The target is a BON domain-containing protein from Streptomyces, and the sequence shown may be just one domain of it. A helical minibinder of 94 residues sits against a site formed by target helices and neighbouring loops.

Target sequence: MPAPNSAPRIVSRADLLKVFLRTDEELATEIRRTVVERLFPLSHEAVKVTVTEGIATLTGQVRDSHLLGMAERLTHSVEGIVQVHCQLETPTSP

Starting binder: SRIEELRRELFSELDDTYDEMEEIVERERGRSPEEIERRFARIARRAAKFIRRKVEEFEREEGDREEVRFMARSLLRTIRSIKFILFRRFLRRQ

Co-folded model of the target and the binder:
């Protein structure tokens, strides 16, 4: 008899679907929590994240442009995102 | 300037941190999640120590600057995002 809890647990079909089929809103929530709020803590409420069919769009204004590149890289690394439109702006004028 | 030089050094470390973890995600197979999590934690701790050391050195020479402390805290939060997002990507690719 195999030892209890020592064998790998078979993941249910519903669990697999959640891993592979995250909704656009679930992806947007993760981007807000793990990218926007962490990289732009003073500006996060002025940033809008939308995801449609795996395409993430970030709009709004942030105070500092130095993390825009990393924000785009991290957003693209969220599993399920296939394209990123980073349209964040800084309020700097020429 | 001294702040721009510091920023360049710190953001280079951030990019290196992302690249090192991404390489592990792309190349490591058959490794336990616990082992990969420990490796990610070591990489993140090393980056955090580098950032803290450079900021302390800057403050010793140039005095406390709110801009520098804010940047350092933002980068430390960003390291946490890098680790979280790339570890989840590792899990999805197993």
């Amino acid at each position: 008899m195999p030892a209890p809890n020592s064998a790998p647990r078979i993941v249910s079909r519903a669990d697999l679907l959640k891993v592979f089929l995250r909704t656009d809103e679930e992806l947007a929530t993760e981007i807000r929590r793990t990218v926007v709020e962490r990289l732009f803590p003073l500006s996060h409420e002025a940033v809008k994240v939308t995801v449609t069919e795996g395409i993430a769009t970030l709009t709004g204004q942030v105070r500092d442009s130095h993390l825009l590149g990393m924000a785009e890289r991290l957003t693209h690394s969220v599993e399920g995102i296939v394209q990123v439109h980073c349209q964040l702006e800084t309020p700097t004028s020429p | 300037s001294r702040i721009e030089e510091l920023r360049r050094e710190l953001f280079s470390e951030l990019d290196d941190t992302y690249d090192e973890m991404e390489e592990i995600v792309e190349r490591e197979r058959g490794r336990s999640p616990e082992e990969i999590e420990r490796r990610f934690a070591r990489i993140a701790r090393r980056a955090a120590k580098f950032i803290r050391r450079k900021v302390e050195e800057f403050e010793r020479e140039e005095g406390d600057r709110e801009e520098v402390r804010f940047m350092a805290r933002s980068l430390l939060r960003t390291i946490r995002s890098i680790k979280f997002i790339l570890f989840r990507r590792f899990l999805r690719r197993q």

The binder's first helix meets target H66, L67, M70 and R73, while its third runs from target P41 and L42, past L39, R38 and T34, to E30 and E79. All structures and binding changes here are computational predictions, unconfirmed by measurement. Substitutions are always in the binder, and each variant is compared with the parent, the best design so far.

How does F70L affect the predicted favourability of binding?

Result: It goes down. Binder F70 rests against target P41 and L42, whereas leucine reaches only L42. New polar contacts elsewhere do not compensate, suggesting that this loop suits a broad ring. The starting design remains the parent.

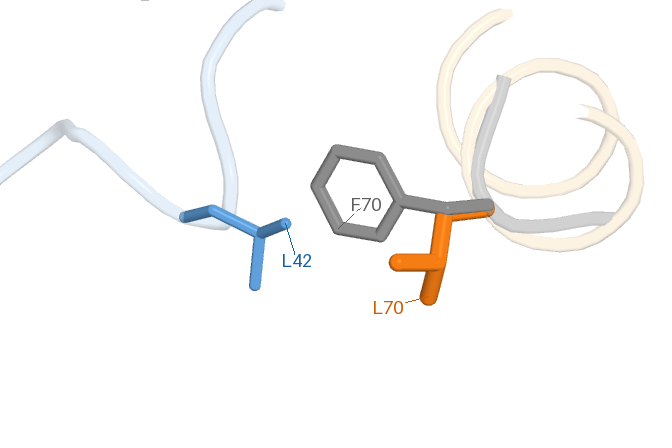
F70L beside target L42, with the old side chain in gray, the new one in orange and target residues in blue. In every panel, a dashed line is a polar contact in that particular model; some don't hold up in repeat predictions, and the text doesn't count them.

Is D19W+T78I predicted to impair binding?

Result: Yes, severely. In the parent, binder D19 forms a salt bridge with target R73, and binder T78 lies against target L39. The variant has no reliable pose, so lost charge pairing and added bulk are only possible explanations. Neither substitution is kept.

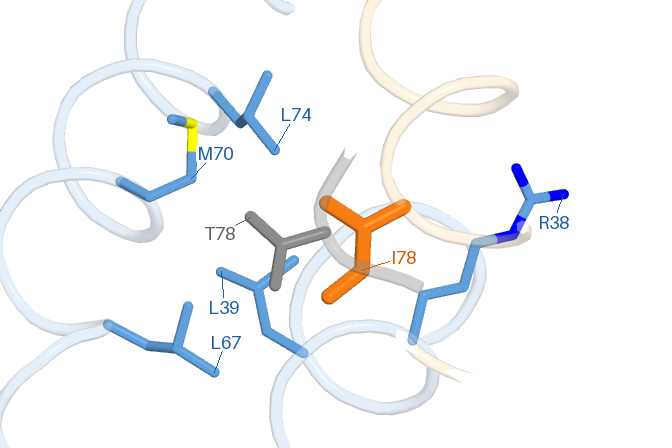
T78I with target R38, L39, L67, M70 and L74.

Is R7E expected to enhance or reduce affinity?

Result: It is expected to reduce it sharply. Binder R7 leans on target H66, but glutamate finds no lasting contact. The shorter, negative side chain may also be repelled by nearby target D64. R7 stays.

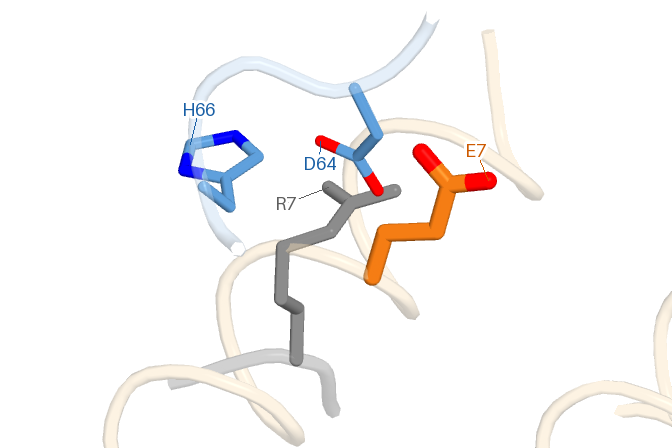
R7E with target D64 and H66.

What does F11H+R92Y do to predicted binding?

Result: It strengthens it. Binder H11 preserves the packing against target H66 and L67 and adds a hydrogen bond to the H66 backbone. Binder Y92 keeps arginine's contacts with target V19, F20 and E79 and adds a hydrogen bond to target R22. Binder R7 also gains one to target H66. Both new rings combine packing with polar bonding, though their contributions cannot be separated. This variant becomes the parent.

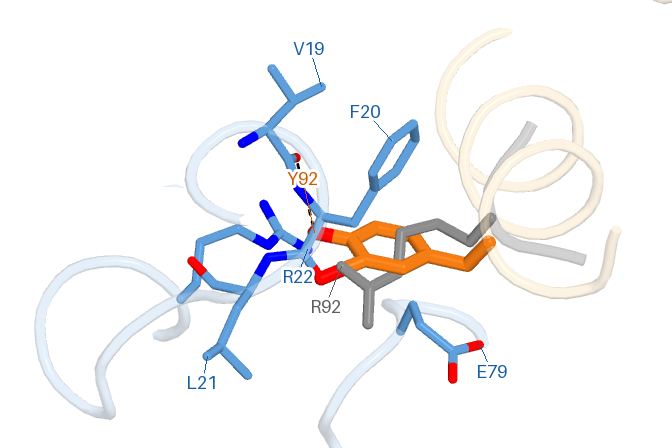
R92Y with target V19, F20, R22 and E79.

Would the H11K+R93Y variant be expected to lose its grip on the target?

Result: Yes, its modelled grip loosens greatly. The substitutions remove the binder's H11 ring from target H66 and L67, and the R93 charge that pairs with target E79. Either loss could matter, but the variant cannot be placed with confidence. The parent stands.

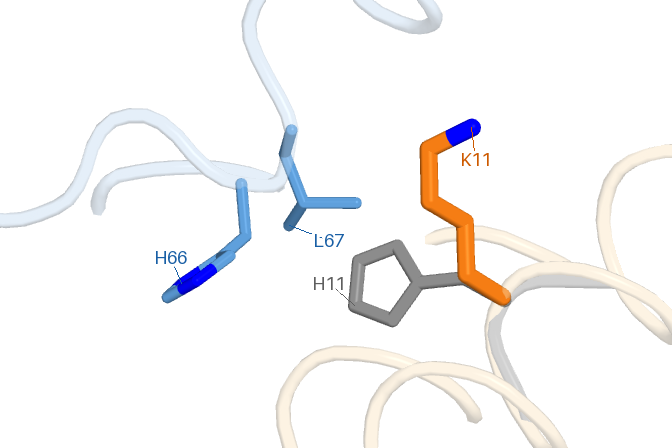
H11K, laid onto the parent's pose, with target H66 and L67.

How is the computed favourability of binding affected by S81V+R93Y?

Result: It falls steeply. Binder S81 hydrogen-bonds to target R38 and the backbone of target T34; valine, lacking a hydroxyl, merely touches R38. Binder Y93 finds no stable partner in place of the salt bridge to target E79, and binder I85 slips off target T34. Lost polar pairing at either position may be responsible. Both substitutions are dropped.

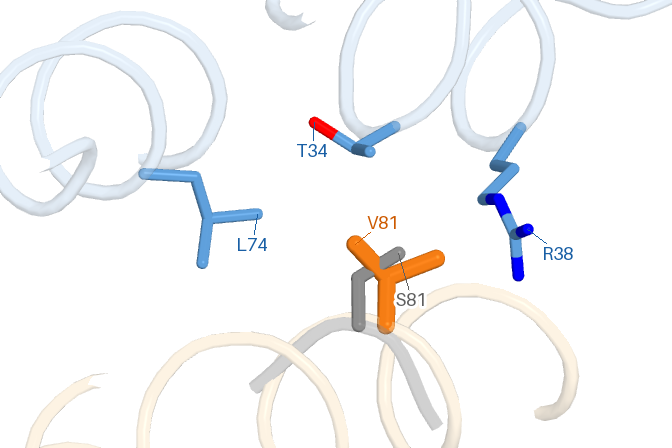
S81V with target T34, R38 and L74.

Does I85V impair binding in the model?

Result: Yes, badly. Binder I85 nestles among target T34, L74, S77 and V78, while valine reaches only L74 and S77. Binder S81 also loses its hydrogen bond to target R38. One carbon fewer seems enough to underfill this pocket and disturb a neighbour, so I85 is retained.

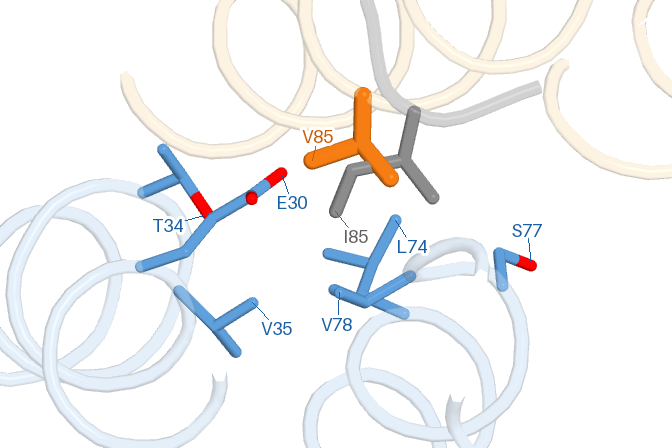
I85V with target T34, L74, S77 and V78.

Should H11F+T78V be expected to raise or lower affinity?

Result: The prediction is much lower affinity. Binder F11 still contacts target H66 and L67 but cannot make histidine's backbone hydrogen bond. Binder V78 meets target L39 as threonine does, and binder R93 loses its salt bridge to target E79. The polar groups at binder positions 11 and 78 may both be useful, but neither is tested alone. The parent is unchanged.

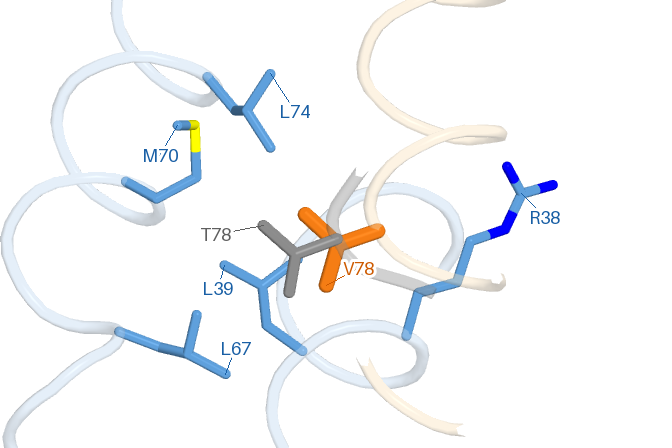
T78V with target R38, L39, L67, M70 and L74.

What does R88E do to modelled binding?

Result: It weakens it greatly. Binder R88 forms a salt bridge with target E30, despite lying near the positive target R22. Glutamate might suit R22, but would face a like charge in E30. No dependable pose emerges, and the E30 pairing appears the more important. R88 stays.

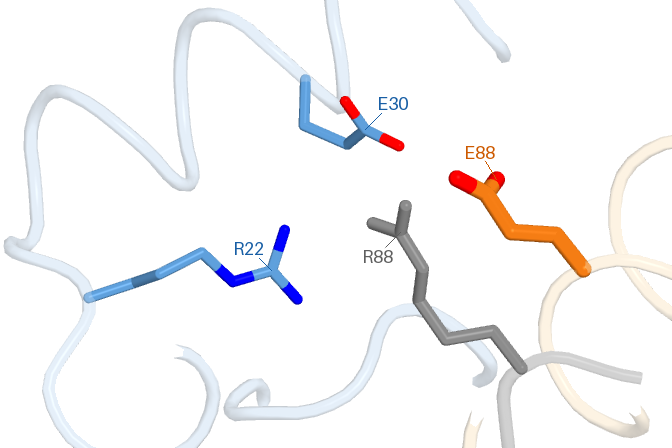
R88E with target R22 and E30.

If the R77L variant were made, would its predicted grip loosen?

Result: Yes, it would. Binder R77 lies along target R38 and P41 and hydrogen-bonds to the R38 backbone. Leucine keeps only the packing on R38. Binder S74 takes over the lost contacts, but binder R7, L14 and I85 each give up an interaction. Arginine's reach and polar tip probably suit this spot better, and it is kept.

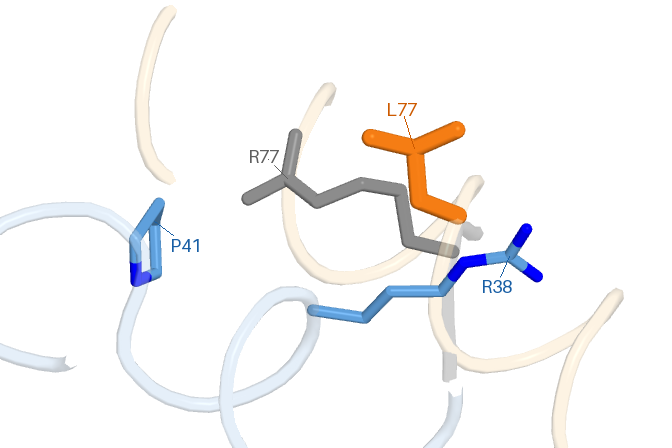
R77L with target R38 and P41.

How does Y18F+Y92H change the predicted favourability of binding?

Result: It goes up. Binder F18 keeps tyrosine's packing on target M70, R73 and L74, without its hydrogen bonds to S77 and the R73 backbone. Binder H92 touches only target E79, giving up V19, F20 and R22. The contacts do not explain the gain, though they show that these hydrogen bonds can be spared in this combination. The variant is the new parent.

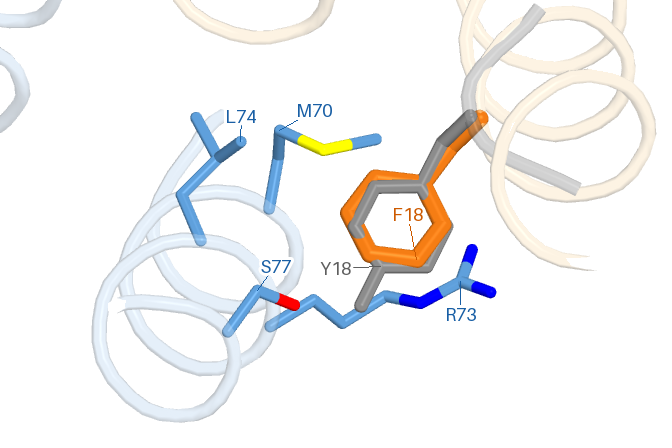
Y18F with target M70, R73, L74 and S77.

Is binding predicted to suffer from R77I+R89G?

Result: Yes, heavily. Binder I77 touches target R38 but loses arginine's hydrogen bond to its backbone and the contact with target P41. Binder G89 leaves target S77 and only grazes E79. The first change echoes R77L, while glycine may also destabilise the binder's helix. Neither is carried forward.

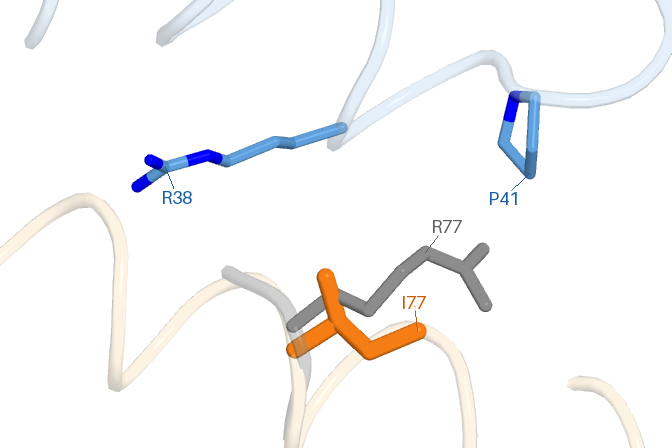
R77I with target R38 and P41.

Is R7Y+L86I expected to be affinity-enhancing or affinity-reducing?

Result: It is expected to be strongly reducing. In this parent, binder R7 forms a salt bridge with target D64 and a hydrogen bond with target H66; tyrosine only rests on H66. Binder I86 loses leucine's faint contact with target S77. Binder H11 also loses its backbone hydrogen bond, and binder L14 leaves target M70. Together with R7E, this suggests a preference for positive charge at position 7. The parent is retained.

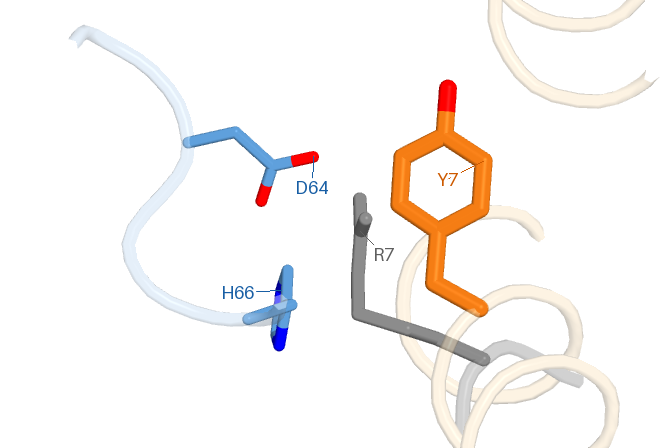
R7Y with target D64 and H66.

What effect does R89I+R93Y have on computed binding?

Result: It weakens it drastically. Binder R89 lies against target S77, and binder R93 brushes target E79. The variant's placement is too uncertain to interpret, but removing positive charge near E79 may contribute. Both arginines stay.

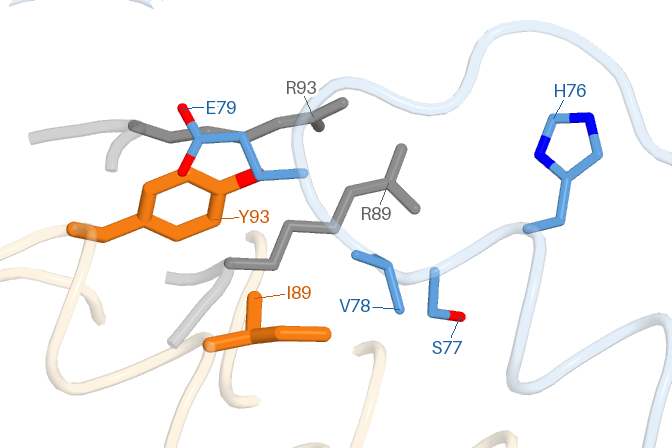
R89I+R93Y with target H76, S77, V78 and E79.

Would I82Y+F84M cost the binder its modelled grip?

Result: Yes, it would loosen greatly. Binder I82 fits against target M70 and L74, and binder F84 covers target T34. Tyrosine may crowd the first spot, and methionine may cover the second less well, but there is no trustworthy pose to tell. The variant is set aside.

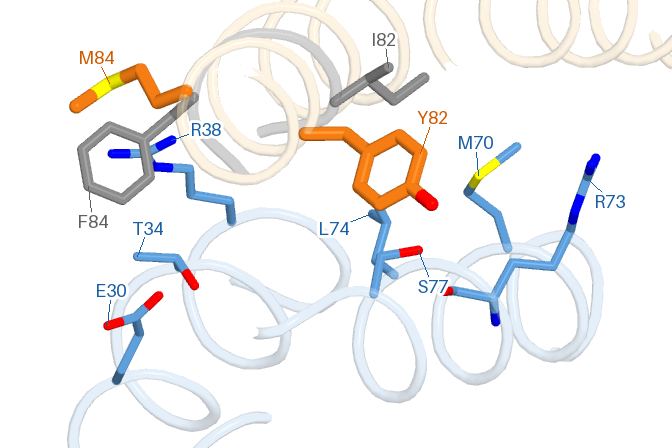
I82Y+F84M, laid onto the parent's pose, with target T34, M70 and L74.

How is the predicted favourability of binding affected by S74T?

Result: It goes up. Binder S74 only skims target L67, whereas threonine packs against target L39, plausibly through its extra methyl group. Binder L75 now meets target L67, and binder H92 hydrogen-bonds to target E79, although binder R7 loses its hydrogen bond to target H66. This variant becomes the parent.

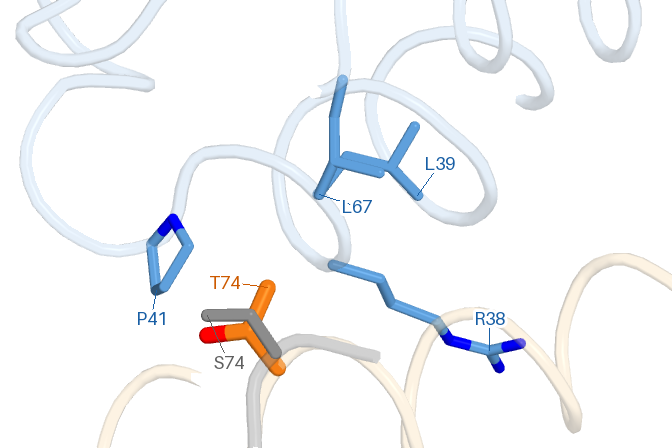
S74T with target R38, L39, P41 and L67.

Does S32P impair predicted binding?

Result: No, it is left about the same. Position 32 lies in a binder loop, where neither serine nor proline makes a persistent target contact. The hydrogen bond from binder H92 to target E79 disappears without notable effect. The substitution is not adopted.

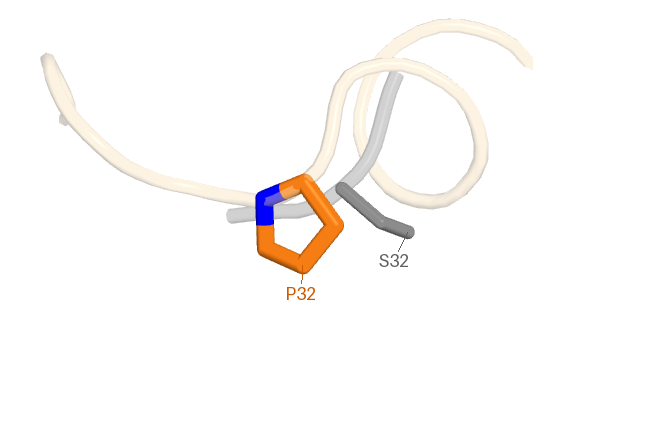
S32P, with no target residue close enough to be drawn.

The best design overall carries F11H, Y18F, S74T and R92H. It has a confidently modelled interface and is predicted to bind far better than the starting design.

Final binder: SRIEELRRELHSELDDTFDEMEEIVERERGRSPEEIERRFARIARRAAKFIRRKVEEFEREEGDREEVRFMARTLLRTIRSIKFILFRRFLHRQ

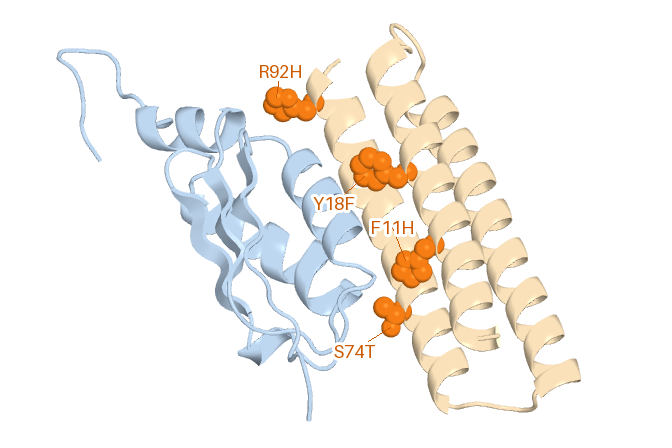
The final complex, with the target in pale blue, the binder in pale orange and side chains that differ from the start as orange spheres.

Against this target, the predictions favour a well-fitted hydrophobic centre. Binder L14, F18, I82 and I85 cover the patch around target M70 and L74, with isoleucine preferred to valine at 85. Binder F70 supplies a ring for target P41 and L42, F84 covers target T34, and the small threonines at 74 and 78 meet target L39.

Around that centre, they favour polar partners: binder R7 and H11 by target H66, binder R77 and S81 by target R38, and binder R88 opposite target E30. Binder D15, D19 and E22 offer negative charge to target R73, while binder H92 meets target E79. The support for H11, F18, S81 and H92 comes only from paired substitutions.

The predictions argue against reversing the charge at binder position 7 or 88, shrinking the side chain at 70 or 85, and making 77 purely hydrophobic. Every variant containing R93Y also fares much worse in the models, though that substitution is never tested alone.